The target was a LexA repressor DNA-binding domain-containing protein from unclassified Acidovorax.

Target sequence: MKTRKQRPLTSRQQQVLAFMREFFLDNDQIPPIHAIQEKFEFASINAATSHVMALARKGFIEKNLVGKWKFARGQKEGAC

Starting antibody Fv, numbered sequentially along each chain: VH: QVQLVQSGAELKKPGASVKLSCKASGYTFEDYGFSWVKQATGQGLEWIGEIFAFLGITYYNEKFKGRATLTADKSTSTAYMELRSLRSEDSAVYFCARLNPDTDRYIWGTGTTVTVSS VL: DIQMTQSPSSLSASVGDRVTITCKASDHIKGYVAWYQQKPGQAPRLLISGADKLETGVPSRFSGSGTGKDYTLTISSLQPEDFATYYCQQLYSMGPTFGGGTKVEIK

Structure prediction before any mutation:
């Protein structure tokens, strides 16, 4: 399936995604939720998790076969 | 303004089930979690679980796993908590709470009183 | 699940007293602690987040501290409106658990 659409992110969601990509480039893995929580000073693990869930809902990340997050491999749709 | 409106009081017998609702209004119903918290009369606060409605992903306190079921209806911006096999110790006020994505603070509902008596 | 042991369960104090409430976590929670005030018939009110960050609109007589497993809420000079029940909550792991509460009563 190659037509997965990515929906527009809020500014904060864009910042979280950018951090996740930067962390991946530096560490060869997606950051654990606690790293996101610390980076953005979210008051709770629930807040950090909620932002990750929003990225998944909007098509930027997805679960792999072992239940861990990965960046979505879908094609870009003409959205920006 | 943003509000969480919870369903009305419930009177139940032991062994019955109850399904409580929490309707979000005044903002978009997004992928931020809905939490549920129990408070028995004269007792402390106890986290039940959280649902991320659009993905259908749920987290439960182990004490409630198997008896509590969290669901949501995205079209009505409503989260639900069903508690089965009610016991007298389930008598409590049940709060819902939702993360405000702009402040990372929880907005709390007004609570729903459930009374379980024989 | 990370358990939060809160003490004392109740205390009596006079206006102007310094009040100290403690929570001990069963595992390290890295300062991800919130403190709430709750009055009868109301939802909890957030006072402190991140162990020591005062919420907007909360009087400066409230303060929080702690590291690792041990966390403290302090009211430096108790006021009449501060008679309530106080709860800590760990926000480090999913399944964010509450302490058992501390009822602060007028002496």
């Amino acid at each position: 399936m190659k037509t997965r659409k990515q929906r527009p992110l809020t500014s904060r969601q864009q910042q979280v995604l950018a951090f996740m990509r930067e962390f991946f480039l530096d560490n060869d893995q997606i950051p654990p939720i606690h790293a996101i929580q610390e980076k953005f000073e979210f008051a709770s693990i629930n807040a950090a998790t909620s932002h990750v869930m929003a990225l998944a809902r909007k098509g930027f990340i997805e679960k792999n076969l072992v239940g861990k997050w990965k960046f979505a491999r879908g094609q870009k749709e003409g959205a920006c | 303004q943003v509000q969480l409106v919870q369903s009305g009081a419930e009177l139940k017998k032991p062994g019955a089930s109850v399904k409580l609702s929490c309707k979000a209004s005044g903002y978009t119903f997004e992928d931020y979690g809905f939490s549920w918290v129990k408070q028995a009369t004269g007792q402390g606060l106890e986290w039940i679980g959280e649902i991320f409605a659009f993905l259908g992903i749920t987290y439960y306190n182990e004490k409630f796993k198997g008896r509590a079921t969290l669901t949501a209806d995205k079209s009505t911006s409503t989260a639900y908590m069903e508690l089965r096999s009610l016991r007298s110790e389930d008598s409590a006020v049940y709060f819902c709470a939702r993360l405000n994505p702009d402040t990372d603070r929880y907005i709390w509902g007004t609570g729903t009183t459930v009374t379980v008596s024989s | 699940d990370i358990q939060m042991t809160q003490s004392p369960s109740s205390l009596s104090a006079s206006v102007g007293d310094r009040v100290t409430i403690t929570c001990k976590a069963s595992d390290h929670i890295k300062g991800y602690v919130a403190w709430y005030q709750q009055k009868p018939g109301q939802a909890p009110r957030l006072l402190i987040s991140g162990a020591d960050k005062l919420e907007t609109g909360v009087p400066s007589r409230f303060s929080g501290s702690g590291t690792g497993k041990d966390y403290t809420l302090t009211i430096s000079s108790l006021q009449p409106e501060d008679f309530a029940t106080y709860y800590c909550q760990q926000l480090y792991s999913m399944g964010p658990t509450f302490g058992g509460g501390t009822k602060v009563e007028i002496k």

All structures and changes in binding were predicted by computation, and none was checked by measurement.

## Candidate 1

The model said that swapping VH Asp31 to Val and VL Tyr32 to Gln left binding about the same. In CDR-H1, Val31 gave up a salt bridge to target Arg57 but added packing on target Met53 and a backbone hydrogen bond to Ser50. In CDR-L1, Gln32 hydrogen-bonded to target Gln37 and the Phe42 backbone, while VL Leu91 and Tyr92 lost backbone bonds. Gains and losses may have cancelled, and the starting design remained the baseline.

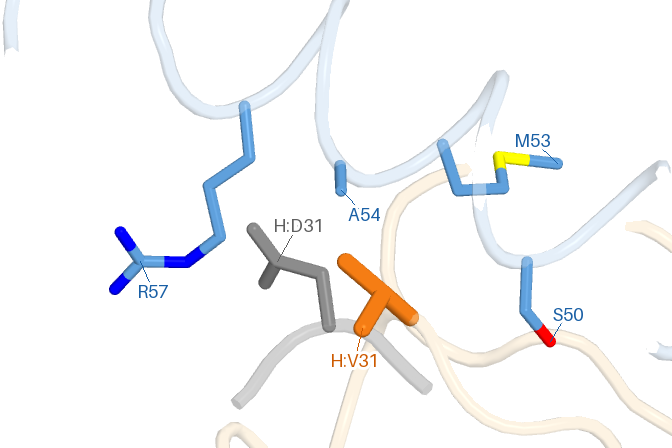
VH Asp31 (gray) to Val (orange), with target Ser50, Met53, Ala54 and Arg57 in blue. Here and below, any dashes link polar atoms that lie close in one sampled model; the text goes by what most predictions agree on, which may be fewer bonds.

## Candidate 2

For VH Glu50 to Ser with VL Leu91 to Tyr, the model predicted greatly impaired binding. Glu50 in CDR-H2 had hydrogen-bonded to target Asn46. Leu91 in CDR-L3 had rested against target Ser44, its backbone bonding to Gln37 and Ile45. The candidate could not be placed reliably, so a lost bond or crowding by the larger ring could only be suspected. Both swaps were dropped.

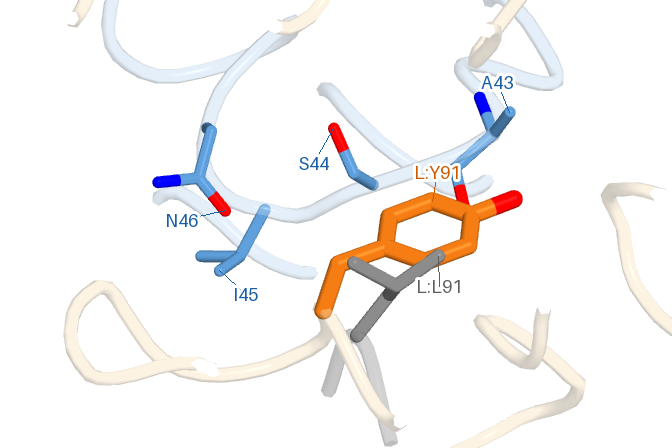
VL Leu91 to Tyr, overlaid on the baseline pose beside target Ala43, Ser44, Ile45 and Asn46.

## Candidate 3

The predicted affinity of VH Phe54 to Tyr came out even with the baseline. This CDR-H2 ring still lay against target Arg57 and now reached Ala56, while VH Asp31 lost touch with target Ala54. The added hydroxyl found no hydrogen-bond partner on the target, and the baseline stood.

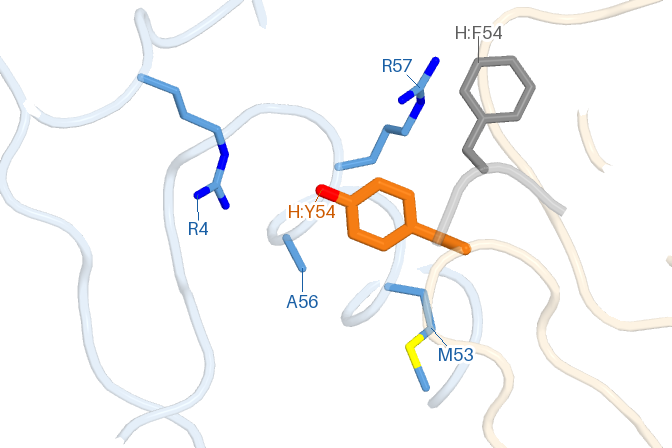
VH Phe54 to Tyr, with target Arg4, Met53, Ala56 and Arg57.

## Candidate 4

According to the model, VH Glu30 to Met left the interface about as strong as before. Glu30 in CDR-H1 had made no lasting contact, whereas methionine leaned on target Arg57. VH Phe54 gained target Ala56, and VH Leu55 traded target Met53 for Trp69. This rearranged packing brought no clear benefit, and the swap was not kept.

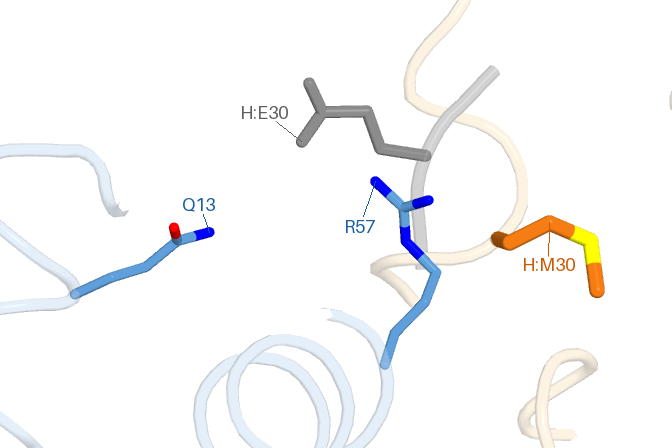
VH Glu30 to Met, with target Gln13 and Arg57.

## Candidate 5

The model's output for VH Gly33 to Glu was essentially unaltered binding. The CDR-H1 glycine had only grazed target Ser50. Glutamate hydrogen-bonded to target Asn46, but VL Met94 lost its packing on that residue. That loss, or the cost of stripping water from a charge, may have offset the new bond. Glycine stayed.

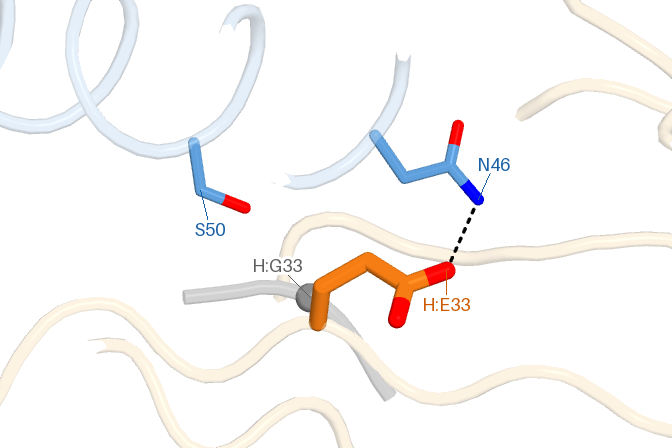
VH Gly33 to Glu, with target Asn46 and Ser50.

## Candidate 6

With VH Asp31 to Ile and VH Leu55 to Tyr, predicted affinity came out behind the baseline. Asp31 had formed a salt bridge with target Arg57, and Leu55 in CDR-H2 had covered target Met53 and Arg57. No dependable structure emerged, and the pair was discarded. Candidate 1 had tolerated losing the bridge, which cast suspicion on the bulky tyrosine, although neither swap was tested alone.

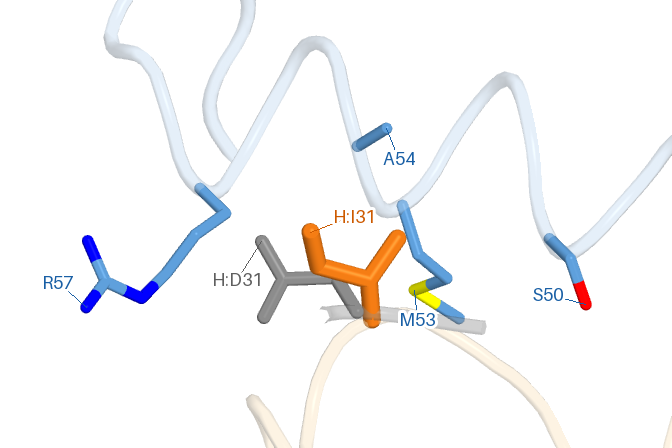
VH Asp31 to Ile, with target Ser50, Met53, Ala54 and Arg57.

## Candidate 7

The model said VL Lys30 to Arg made little difference to binding. The CDR-L1 lysine had hardly reached target Glu38, whereas arginine formed a salt bridge with it. Across the interface, however, the bridge between VH Asp31 and target Arg57 disappeared. One charge pair seemed to have replaced another, and the baseline was unchanged.

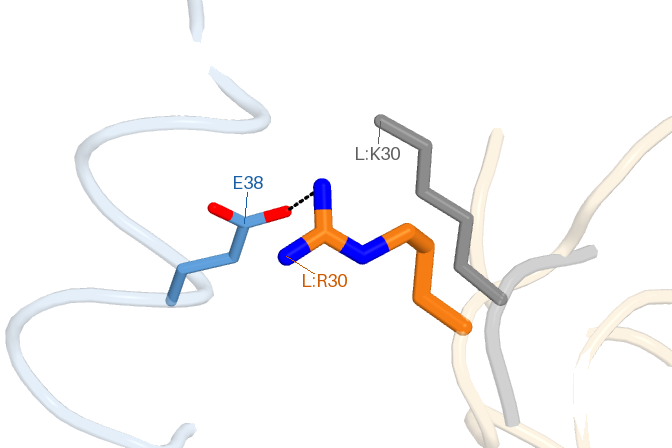
VL Lys30 to Arg, with target Glu38.

## Candidate 8

For VH Phe52 to Asp with VL Tyr92 to Gln, the model returned severely impaired binding. Phe52 in CDR-H2 had spread across target Thr49, Ser50 and Met53, a helical surface probably ill suited to a small, charged side chain. Tyr92 in CDR-L3 had held target His34 through packing and a backbone hydrogen bond. With both rings removed and no trustworthy pose, the damage could not be apportioned. Neither swap was kept.

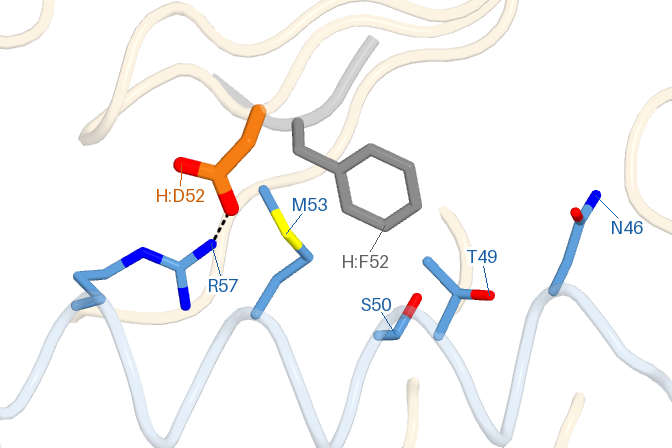
VH Phe52 to Asp, with target Asn46, Thr49, Ser50, Met53 and Arg57.

## Candidate 9

Set against the baseline, VH Phe54 to Asp came out level in computed affinity. Aspartate touched target Arg57 as the ring had, but formed no salt bridge despite the opposite charges. This position apparently did not require an aromatic residue, though phenylalanine stayed in the baseline.

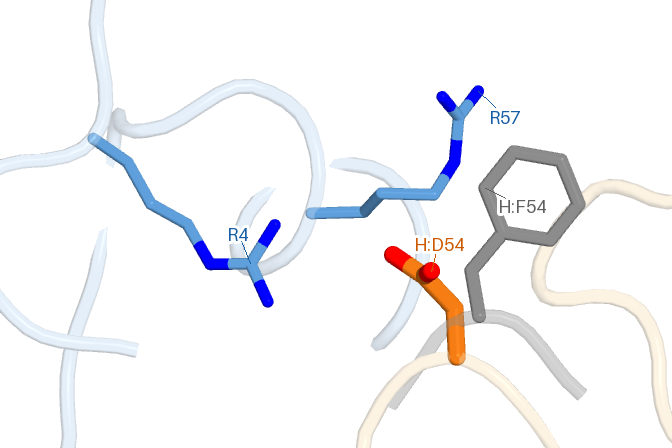
VH Phe54 to Asp, with target Arg4 and Arg57.

## Candidate 10

The model said VL Tyr32 to Lys with VL Met94 to Gln strengthened the interface. Lys32 kept the packing on target Gln37 and added a hydrogen bond to the Phe42 backbone. In CDR-L3, Gln94 replaced methionine's packing on target Asn46 and Thr49 with a hydrogen bond to Thr49.

The other chain adjusted too. The VH Asp31 backbone bonded to target Ser50, VH Asp104 bonded to the target Ser44 backbone, and VH Phe52 reached target Asn46, although VH Leu55 left target Met53. Polar side chains plausibly suited this polar surface better, but neither swap could be credited alone. The pair became the new baseline.

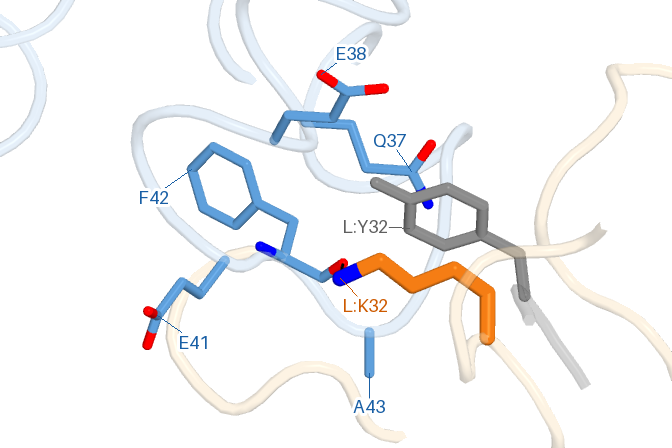
VL Tyr32 to Lys, with target Gln37, Glu38, Glu41, Phe42 and Ala43.

## Candidate 11

The model's output for VL Gln94 to Asn was improved binding. Asparagine retained the hydrogen bond to target Thr49 and also bonded to target Asn46 through both side chain and backbone. VH Leu55 regained target Met53, and VL Leu91 picked up target Ala43. The same amide on a side chain one carbon shorter apparently fitted the spacing better, and Asn94 was carried forward.

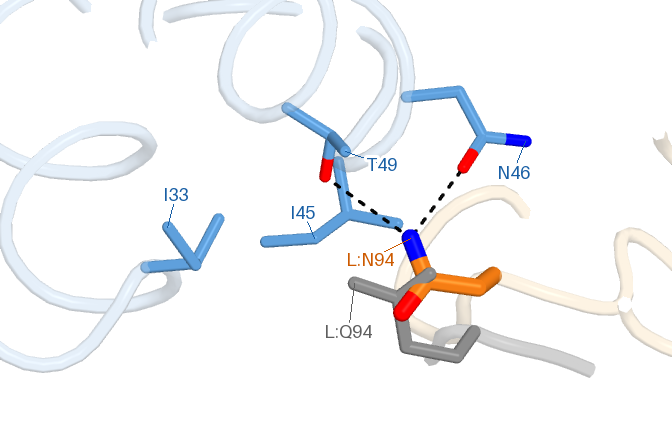
VL Gln94 to Asn, with target Ile33, Ile45, Asn46 and Thr49.

## Candidate 12

The predicted affinity of VH Asp102 to Glu roughly matched the baseline. Either acid at this CDR-H3 position only brushed target His51, so the extra length found nothing new to hold. Aspartate was retained.

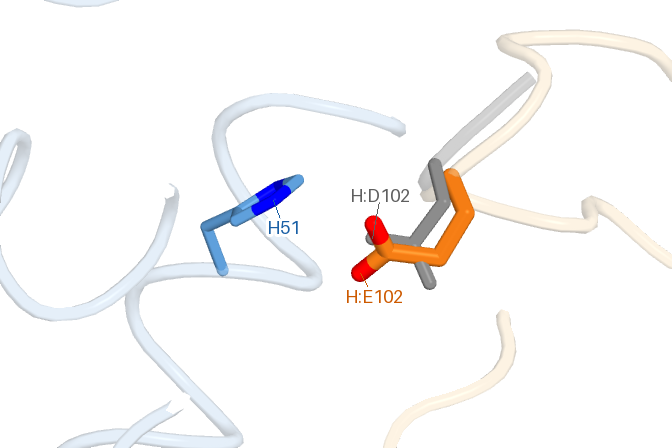
VH Asp102 to Glu, with target His51.

## Candidate 13

According to the model, VH Gly33 to Ser with VH Phe54 to Tyr strengthened the interface. Ser33 made only glancing contact with target Asn46 and Ser50, and Tyr54 lay against target Ala56 and Arg57, as phenylalanine by then did. VH Asp31 lost its contact with target Ala54.

These contacts did not explain the gain. Tyr54 alone had been neutral in candidate 3, but on a different baseline, so serine could not simply be given the credit. Both swaps entered the baseline.

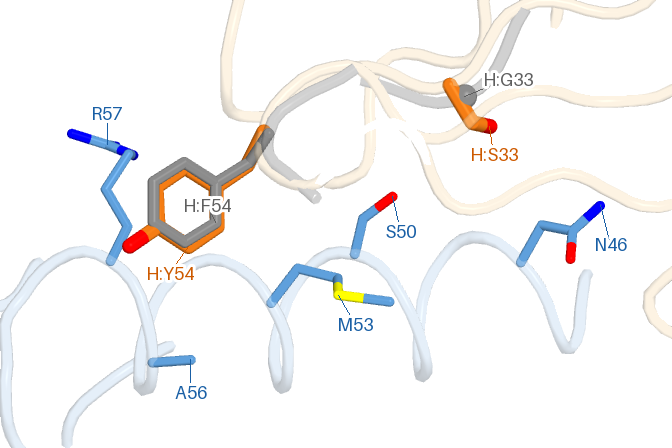
VH Gly33 to Ser and VH Phe54 to Tyr, with target Asn46, Ser50, Met53, Ala56 and Arg57.

## Candidate 14

For VH Asp31 to Gly, the model reported much the same binding. The salt bridge to target Arg57 gave way to a backbone hydrogen bond with target Ser50. Meanwhile VH Glu30 formed a salt bridge with target Lys58 and VH Pro101 settled against target Ala47, which may have compensated. The swap was not adopted.

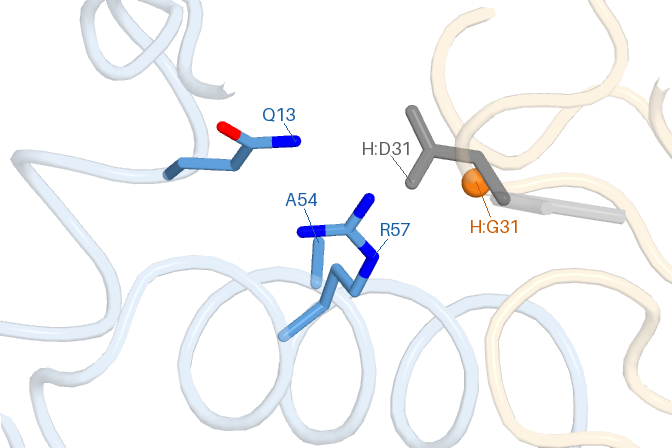
VH Asp31 to Gly, with target Gln13, Ala54 and Arg57.

## Candidate 15

With VH Tyr32 to Phe and VH Asp104 to Ser, modelled affinity came out even with the baseline. Either ring at VH position 32 merely skimmed target Ser50. In CDR-H3, Ser104 preserved aspartate's hydrogen bonds to the backbone of target Ala43 and Ser44, while its packing shifted from Phe42 toward Ser44. VL Lys32 also gained contact with target Ala43. The bonds seemed to matter more than the charge, and the baseline stood.

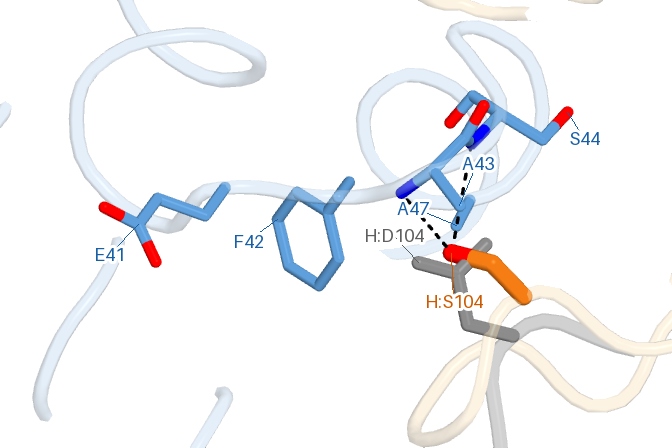
VH Asp104 to Ser, with target Glu41, Phe42, Ala43, Ser44 and Ala47.

## Candidate 16

The model said VH Leu99 to Ala with VL Tyr92 to Gln weakened the interface sharply. Leu99 in CDR-H3 had sat against target Asn46 and Ala47, where alanine might leave a gap, and VL Tyr92 had held target His34. No reliable pose was obtained, and the pair was rejected. This Tyr92 swap had also accompanied the large loss in candidate 8, which implicated it without isolating it.

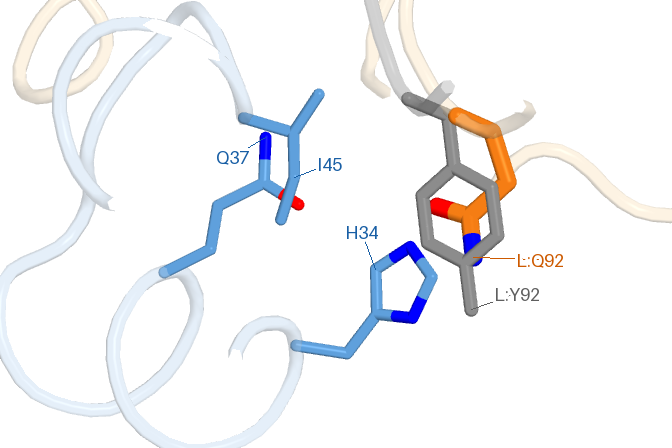
VL Tyr92 to Gln, overlaid on the baseline pose beside target His34, Gln37 and Ile45.

## The resulting design

Candidate 13 was the best overall. Relative to the start, it carried VH Gly33 to Ser, VH Phe54 to Tyr, VL Tyr32 to Lys and VL Met94 to Asn. Its predicted binding was far better than the starting design's, with moderate confidence in the modelled interface.

Final sequence: VH: QVQLVQSGAELKKPGASVKLSCKASGYTFEDYSFSWVKQATGQGLEWIGEIFAYLGITYYNEKFKGRATLTADKSTSTAYMELRSLRSEDSAVYFCARLNPDTDRYIWGTGTTVTVSS VL: DIQMTQSPSSLSASVGDRVTITCKASDHIKGKVAWYQQKPGQAPRLLISGADKLETGVPSRFSGSGTGKDYTLTISSLQPEDFATYYCQQLYSNGPTFGGGTKVEIK

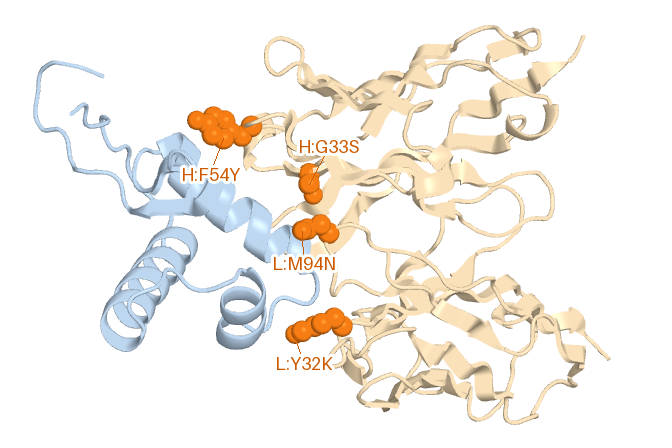
The whole final complex, with the target pale blue, the binder pale orange and side chains that differ from the start as orange spheres.

## What the predictions favored

Along the target's polar stretch from Phe42 to Thr49, the predictions favored well-placed hydrogen bonds. The clearest case was a short amide at VL position 94, facing target Asn46 and Thr49. VL Lys32 and a small polar residue at VH position 104 engaged the target's loop backbone, and VH Tyr106 also bonded to target Asn46.

Around those bonds, the predictions favored keeping hydrophobic and aromatic packing: VH Phe52, Leu55 and Ile57 around target Met53, VH Leu99 on target Asn46 and Ala47, VL Leu91 on target Ala43 and Ser44, and VL Tyr92 on target His34. VH Ser33 and Tyr54 were favored together, for no evident structural reason.

The changes to avoid were polar replacements for VH Phe52 or VL Tyr92, tyrosine at VH Leu55 or VL Leu91, and shortening of VH Glu50 or Leu99, although each warning rested on paired swaps. VH positions 30, 31 and 102 and VL position 30 appeared more tolerant, but a new contact or salt bridge in that group was not enough to improve predicted binding.